Designing a minibinder for a Galactobacillus timonensis metal-dependent transcriptional regulator

The target, which may be one domain of the regulator: MTNTDIEKITAGEKKYLRAIVSLDANGRGIRCVALARLLQVRRSSVCVMVRRLAAAGFVEMERYGIVYLTAAGKEAARQIEEA

The starting binder, 92 residues long: MSSSSSSSLSLETLRKYIEILEQFEKMLERGAPVRKVKELLEEAIDQMQDPFLSMLLEFVEEVDDREELKEFIRDTRRDFEEFYRDLEEKEN

Predicted starting complex, target first:
Amino acid sequence: MTNTDIEKITAGEKKYLRAIVSLDANGRGIRCVALARLLQVRRSSVCVMVRRLAAAGFVEMERYGIVYLTAAGKEAARQIEEA
Amino acid sequence: MSSSSSSSLSLETLRKYIEILEQFEKMLERGAPVRKVKELLEEAIDQMQDPFLSMLLEFVEEVDDREELKEFIRDTRRDFEEFYRDLEEKEN
């Protein structure tokens, strides 16, 4: 069941979910600029991917560029780690 | 626009993002100061209550070069146009 859900998550989305988990050890959210630095990607790519992840229900955005995992995002990240 | 930070994304919302980015791109082409674009982005954040615009501001806060800002805005607009097409296909 959960592996099938993981297969529908793109490789790019998985990369971002892993990165957010890596940066957000305390679960309080991370700055979007930290994602760009960690992943070494263009800032525009982060903007669009975070918006895609939010649309998919895996992250929420807050003011000041704070991004955090939803319950669904945490579960997806956990399952990606196990795969 | 009264969207919450966790609302689902619609074609209307994506089009609004694209229009805002187009506006900023045109302003920069016409020689508007980088600070003016940032100021208008701040006003849009307050008016729309949309955290995505707040994320855009965070990425450009340290950018003072017009061409660098224009490149970021153009690239983001193009990526959102692609996202719009992807979402449009799924809704058809």

The site centers on a target helix carrying Cys47, Val48, Val50 and Arg51. Cys32, Val33 and Met61 add nonpolar surface, and Arg31, Arg42, Arg43 and Arg52 surround it with positive charge. The binder meets it mainly with its third and fourth helices.

Every structure and outcome here is a computer prediction rather than a measurement. Each design makes a few swaps in the template, the best binder so far, and is compared with it.

1. Binder Glu58, in helix 3, forms a salt bridge with target Arg31 and lies against Tyr64 and Gly65. Phe83, in helix 4, rests on target Arg51 and Arg52. Would E58D with F83M help or hurt? Hurt, and badly, by prediction. Asp58 keeps the same partners, while Met83 trades Arg51 for Val48. Such modest changes do not explain so large a drop.

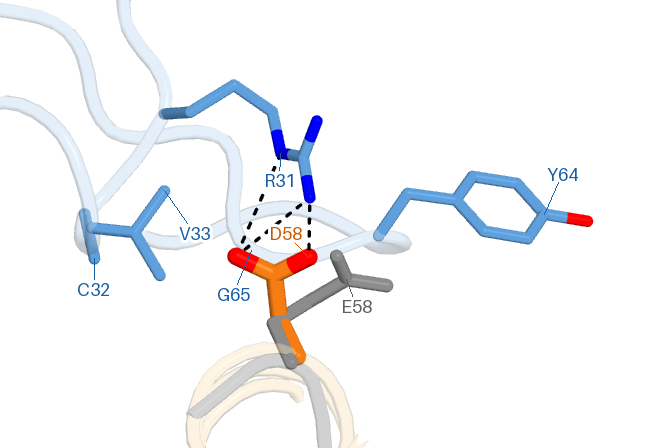
E58D near target Arg31, Tyr64 and Gly65, with the old side chain gray, the new one orange and the target's residues blue. Only one of the repeated predictions is pictured each time, with dashes for its possible hydrogen bonds; the text goes by what most predictions agree on, which may be fewer bonds.

2. Binder Pro51, in helix 3, sits against target Met61 and Glu62, and Phe72, in helix 4, covers target Arg43, Ser44 and Cys47. Does P51N with F72E raise, lower or preserve binding? It lowers predicted binding sharply, leaving no reliable pose. Putting a charge where a ring covered Cys47 is plausibly costly, though Asn51 may contribute.

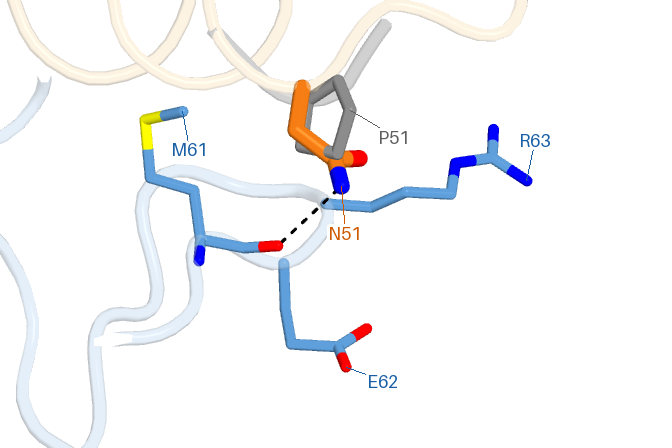
P51N beside target Met61, Glu62 and Arg63.

3. Binder Glu58 pairs with target Arg31. Binder Val63, in a loop, only grazes target Arg43, and Thr76, in helix 4, brushes target Ser44, Cys47 and Val48. True or false: E58A, V63Q and T76Y together strengthen binding? False; predicted binding gets far weaker, and the binder cannot be placed with confidence. Alanine cannot form the salt bridge, and tyrosine may be too bulky for position 76.

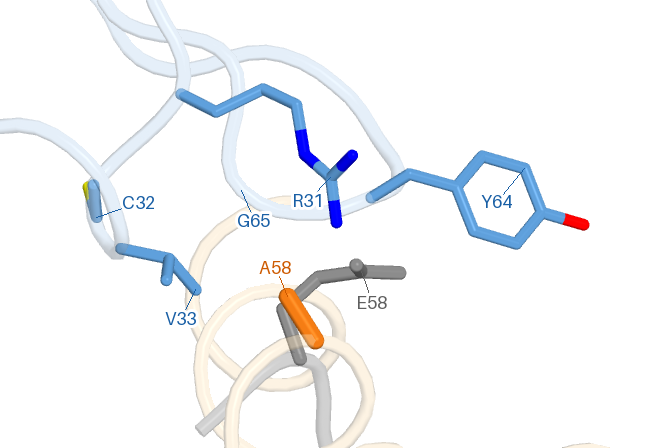
E58A near target Arg31, Tyr64 and Gly65.

4. Binder Ser6, in the opening loop, skims target Glu60, while Ile45, in helix 2, has no lasting target contact. If we bring in S6Y and I45E, does the binder hold on any differently? Not really; the modelled hold is about the same, and the template stays. Tyr6 settles on target Ala55 and Ala56, and Glu45 grazes Arg63. Binder Leu9, Tyr17 and Phe52 each lose a contact with target Arg51, so gains and losses may cancel.

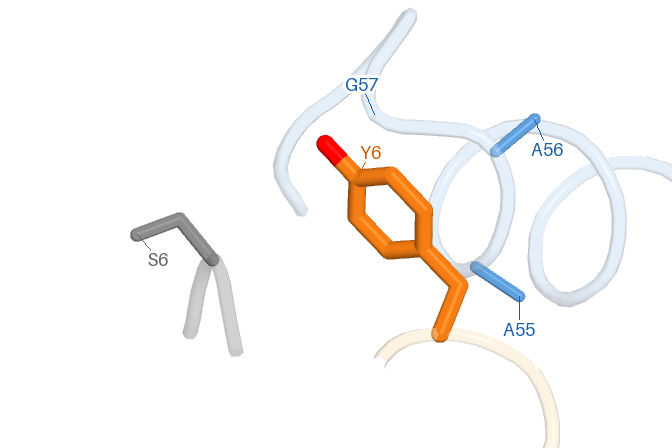
S6Y by target Ala55, Ala56 and Gly57, with the old binder overlaid on the new pose.

5. Binder Gln49, in a loop, makes no consistent contact, and Pro51 leans on target Met61 and Glu62. Were the binder to carry Q49N and P51A, how would it fare? Likely on par with the template, which is kept. Ala51 touches the same pair, suggesting that a small nonpolar side chain suffices. Asn49 hydrogen-bonds to target Arg63 and binder Glu62 pairs with target Arg43, but binder Tyr17 loses its hydrogen bond to target Arg51.

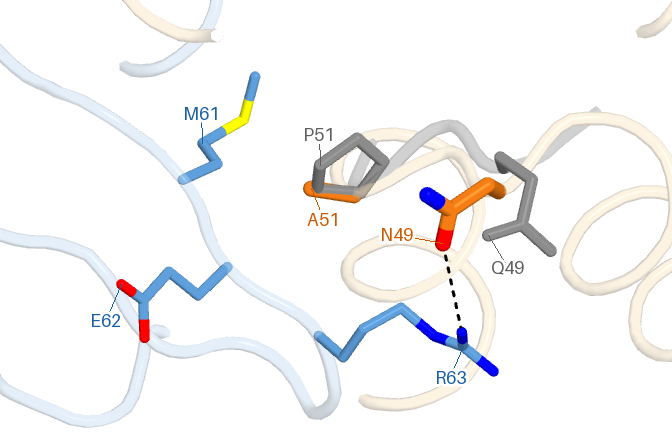
P51A and Q49N beside target Met61, Glu62 and Arg63.

6. Binder Ser54, in helix 3, hydrogen-bonds to the backbone of target Tyr64, and Phe83 lies over target Arg51 and Arg52. What would you expect from S54N with F83A? Expect much weaker binding, with no dependable pose. Asparagine may not fit where serine meets the backbone, and alanine gives up most of the ring's surface. Either could be responsible.

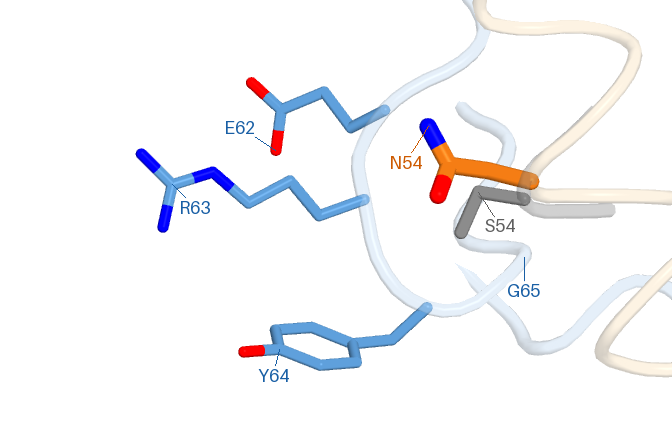
S54N near target Arg63, Tyr64 and Gly65.

7. In helix 4, binder Asp75 forms a salt bridge with target Arg42, and Phe80 presses on target Val48 and Arg51. Would D75A with F80Y help or hurt? Hurt severely, the prediction says. Ala75 merely brushes Ser44, while Tyr80 keeps both partners. Helix 3 contacts also change, with binder Phe52 leaving target Cys47 and reaching Ala54. The lost charge pair is a plausible cause, as is a poorly accommodated hydroxyl.

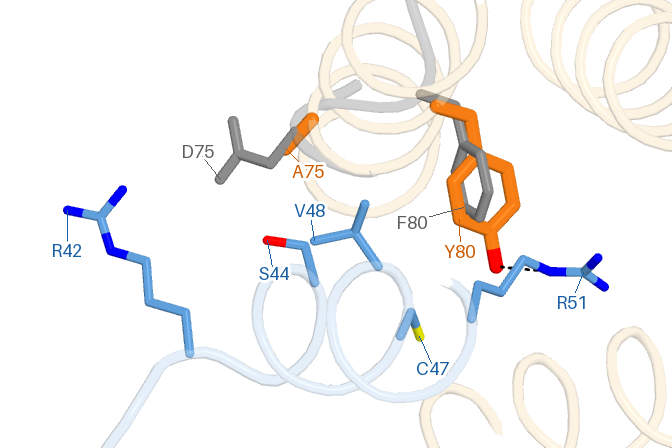
F80Y and D75A near target Arg42, Ser44, Val48 and Arg51.

8. Binder Ser5, in the opening loop, and Asp46, in helix 2, have no regular target partners, whereas Ser54 bonds to the target's Tyr64 backbone. Do S5W, D46Y and S54N raise, lower or preserve binding? They lower it greatly in the prediction. Trp5 only grazes target Arg51, Tyr46 stays unengaged, and Asn54 loses the hydrogen bond. S54N also appears in design 6, making it the leading suspect, although it is never tried alone.

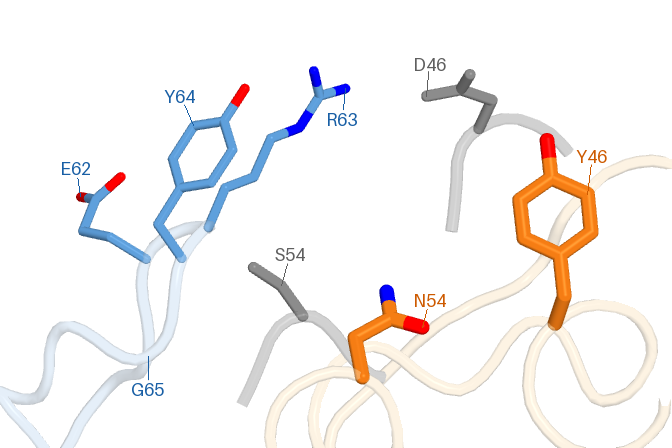
S54N near target Glu62, Arg63 and Tyr64.

9. Binder Met55, in helix 3, nestles among target Cys32, Cys47 and Val50. Glu58 pairs with target Arg31, and Glu68, in helix 4, skims target Arg43. True or false: M55V, E58H and E68S together strengthen binding? False; computed binding falls steeply, and no trustworthy pose emerges. Valine may be too short for the nonpolar patch, and the other swaps remove two negative charges facing arginines.

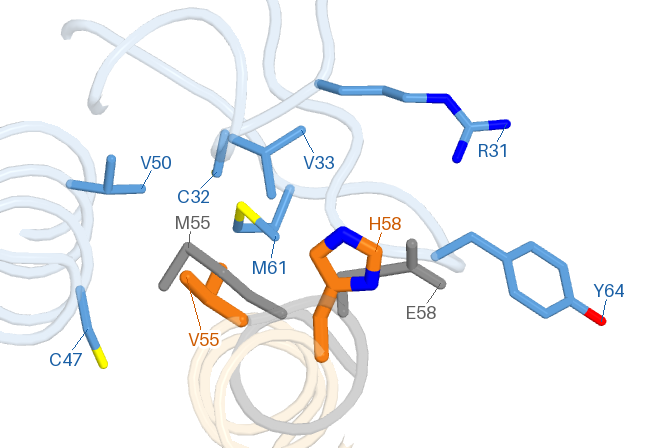
M55V and E58H near target Arg31, Cys32, Cys47 and Val50.

10. Binder Met55 meets target Cys32, Cys47 and Val50, and Phe83 meets Arg51 and Arg52. Binder Phe59, in helix 3, spans target Cys32, Val33, Ala36, Arg43, Val46 and Cys47, with a backbone hydrogen bond to Arg43. With M55L, F59Y and F83L, does the binder hold on differently? Not really; the predicted hold is much as before, so the template stands. Leu55 adds Met61, and Leu83 keeps only Arg52. Tyr59 gives up Ala36 and the Arg43 hydrogen bond but bonds to the Cys32 backbone. Binder Asp79 gains polar contacts with target Arg42 and Ser44. These effects may offset one another.

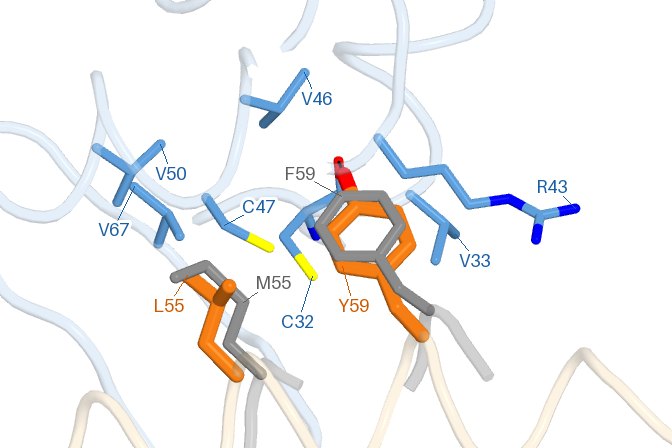
F59Y and M55L among target Cys32, Val33, Arg43, Cys47 and Val50.

11. Binder Met55 sits on target Cys32, Cys47 and Val50, while the terminal Asn92 has no stable contact. How would a binder carrying M55L and N92Q fare? Likely better, and it becomes the new template. Leu55 keeps those partners and adds Met61. Binder Ser7 also reaches target Ala54, and binder Glu62 pairs with target Arg43. Since Gln92 remains unengaged, the likelier source is leucine fitting the nonpolar patch more snugly, a benefit the other swaps in design 10 may have masked.

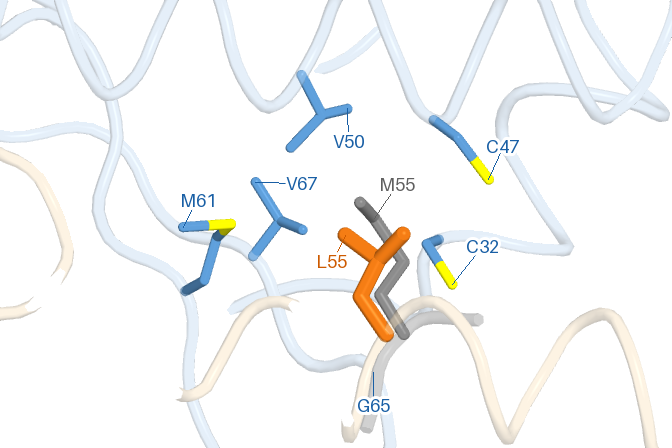
M55L among target Cys32, Cys47, Val50 and Met61.

12. Binder Ser5 now grazes target Glu60, and Leu56, in helix 3, grazes target Cys47. Phe59 covers target Cys32, Val33, Arg43, Val46 and Cys47. What would you expect from S5R, L56V and F59I? Expect weaker binding, probably. Arg5 finds no partner, Val56 still skims Cys47, and Ile59 loses Val33 and Val46. Isoleucine seems too small to cover this broad surface, though the other swaps may share the cost.

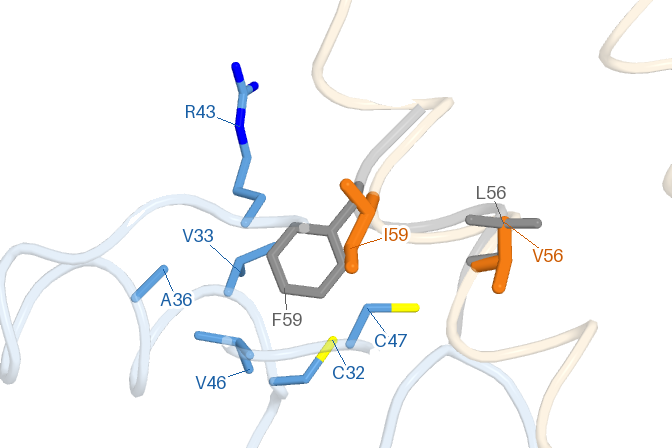
F59I and L56V near target Cys32, Val33, Val46 and Cys47.

13. In the binder's opening loop, Ser6 brushes target Arg51, and Leu9 rests on target Arg51 and Ala55. Asp86, in helix 4, pairs with target Arg52. Would S6M, L9I and D86E help or hurt? Help, as modelled, and this design takes over as the template. Met6 has no steady partner, while Ile9 and Glu86 keep their predecessors' contacts. Binder Ser7 leaves target Ala54, and Ser8 gains a backbone-to-backbone hydrogen bond with Ala55. The loop may sit better, or glutamate may reach Arg52 more easily, but no single swap can take the credit.

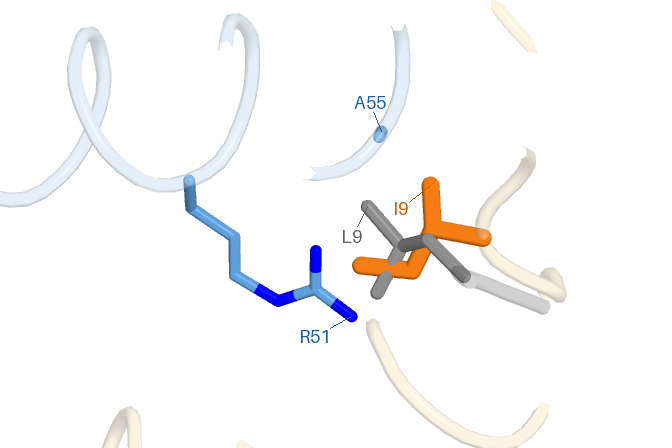
L9I against target Arg51 and Ala55.

14. Binder Glu58 pairs with target Arg31. Binder Glu62, in helix 3, touches target Val33 and forms salt bridges with Arg37 and Arg43, while Thr76 skims target Ser44, Cys47 and Val48. Do E58L, E62Q and T76N raise, lower or preserve binding? They lower predicted binding drastically, leaving the pose uncertain. Removing two acids from an arginine-rich site may be the cause, though Asn76 could also unsettle its helix.

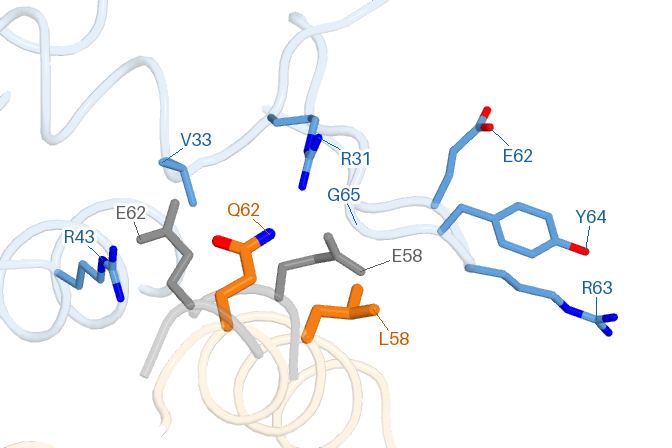
E58L and E62Q near target Arg31, Val33, Arg43 and Tyr64.

15. Binder Ser8 bonds through its backbone to target Ala55, and binder Glu62 touches target Val33 and pairs with Arg37 and Arg43. True or false: S8A with E62R strengthens binding? False; binding is predicted to weaken. Ala8 only grazes Ala55, and Arg62 has no lasting contact. Repulsion from the target's arginines is a reasonable explanation, with the loosened loop possibly contributing.

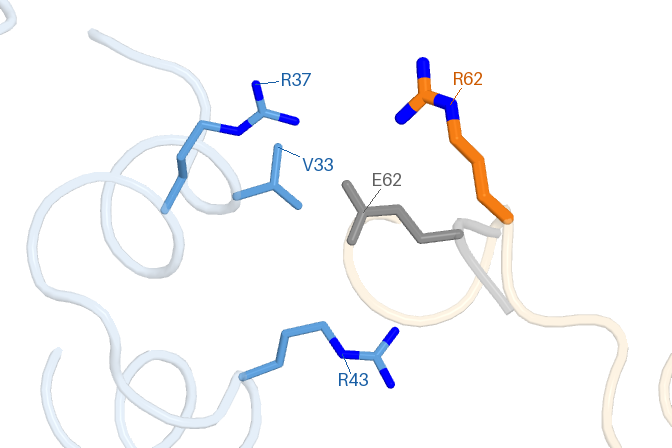
E62R near target Val33, Arg37 and Arg43.

16. Binder Ser7 lightly touches the target from Ala54 to Gly57, and Glu86 pairs with target Arg52. If we bring in S7W and E86W, does the hold change? Yes, the modelled binder loses much of its hold, and its pose shifts. Trp7 rests on Ala54, while Trp86 merely brushes Arg52. Binder Asp50 gains a salt bridge with target Arg51, but Ser8 and Ile9 lose Ala55, and Tyr17 loses its hydrogen bond to Arg51. The added bulk may displace the binder, compounding the lost charge pair.

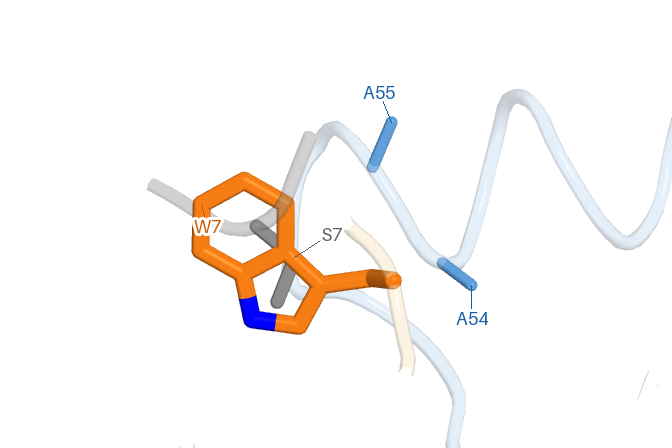
S7W beside target Ala54 and Ala55, with the old binder overlaid on the new pose.

17. Binder Glu62 touches target Val33 and pairs with Arg37 and Arg43, while Phe80 covers target Val48 and Arg51. Were the binder to carry E62Q and F80M, how would it fare? Likely level with the template, which remains. Gln62 keeps only Val33, Met80 keeps only Arg51, and binder Ser8 loses its backbone bond. The salt bridges at position 62 thus appear dispensable, pointing to E58L or T76N in design 14, and to arginine's charge or S8A in design 15.

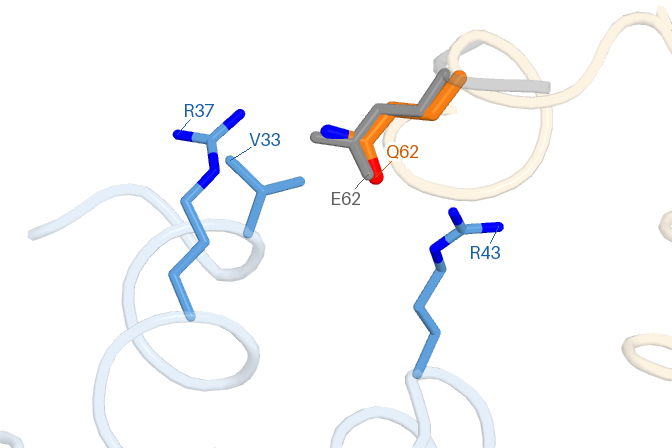
E62Q near target Val33, Arg37 and Arg43.

18. Binder Phe52, in helix 3, lies on target Cys47, Arg51 and Met61. Phe59 covers the surface around target Cys32 and Val46, and Asp79, in helix 4, touches target Val48. What would you expect from F52N, F59L and D79E? Expect far weaker binding. Asn52 loses Cys47, and Leu59 loses Val33 and Ala36 while gaining a backbone bond to Arg43. Binder Ser8 and Tyr17 also lose their hydrogen bonds. Glu79 adds a salt bridge with target Arg42, which apparently cannot compensate for two missing rings.

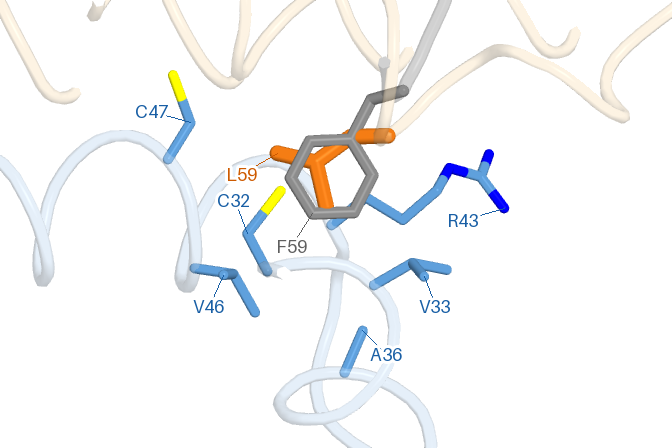
F59L among target Cys32, Val33, Ala36, Arg43, Val46 and Cys47.

The best binder is design 13, which carries M55L and N92Q from design 11 plus S6M, L9I and D86E. It is predicted to bind far better than the start, with a confidently modelled interface.

Its sequence: MSSSSMSSISLETLRKYIEILEQFEKMLERGAPVRKVKELLEEAIDQMQDPFLSLLLEFVEEVDDREELKEFIRDTRRDFEEFYRELEEKEQ

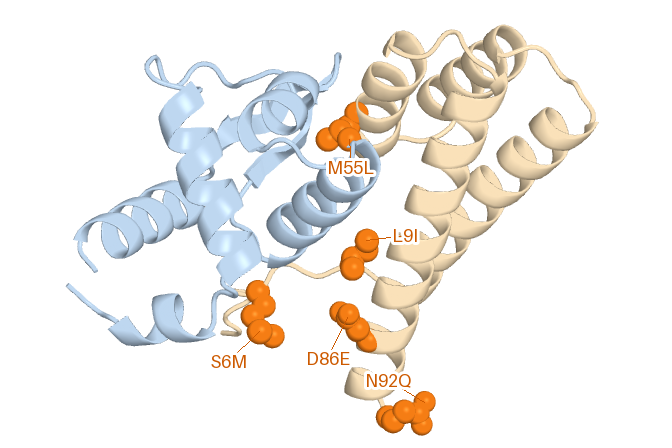
The final complex, with the target pale blue, the binder pale orange and the side chains that differ from the start shown as orange spheres.

What does this target want from a binder? Because the swaps come in groups, the lessons for individual positions are inferences. The predictions favor a nonpolar center over target Cys32, Cys47, Val50 and Met61, with leucine at binder position 55 and aromatic rings at 52, 59 and 72. Positions 80 and 83 suit large nonpolar side chains against the target's Val48, Arg51 and Arg52, with phenylalanine in the best design.

Around that center, the predictions favor acids facing arginines: binder Glu58 at target Arg31, Asp75 at Arg42 and Glu86 at Arg52. Every design that alters position 58 fares far worse, even with aspartate. Position 62 accepts glutamate or glutamine, position 51 accepts proline or alanine, and position 54 is safest as serine. In the opening loop, Ser8 and Ile9 lie against target Ala55.

The predictions argue against shrinking the central side chains or making them polar, placing positive charge at 62, and putting tryptophans at 7 and 86 together. Extra contacts at the rim do not by themselves improve predicted binding.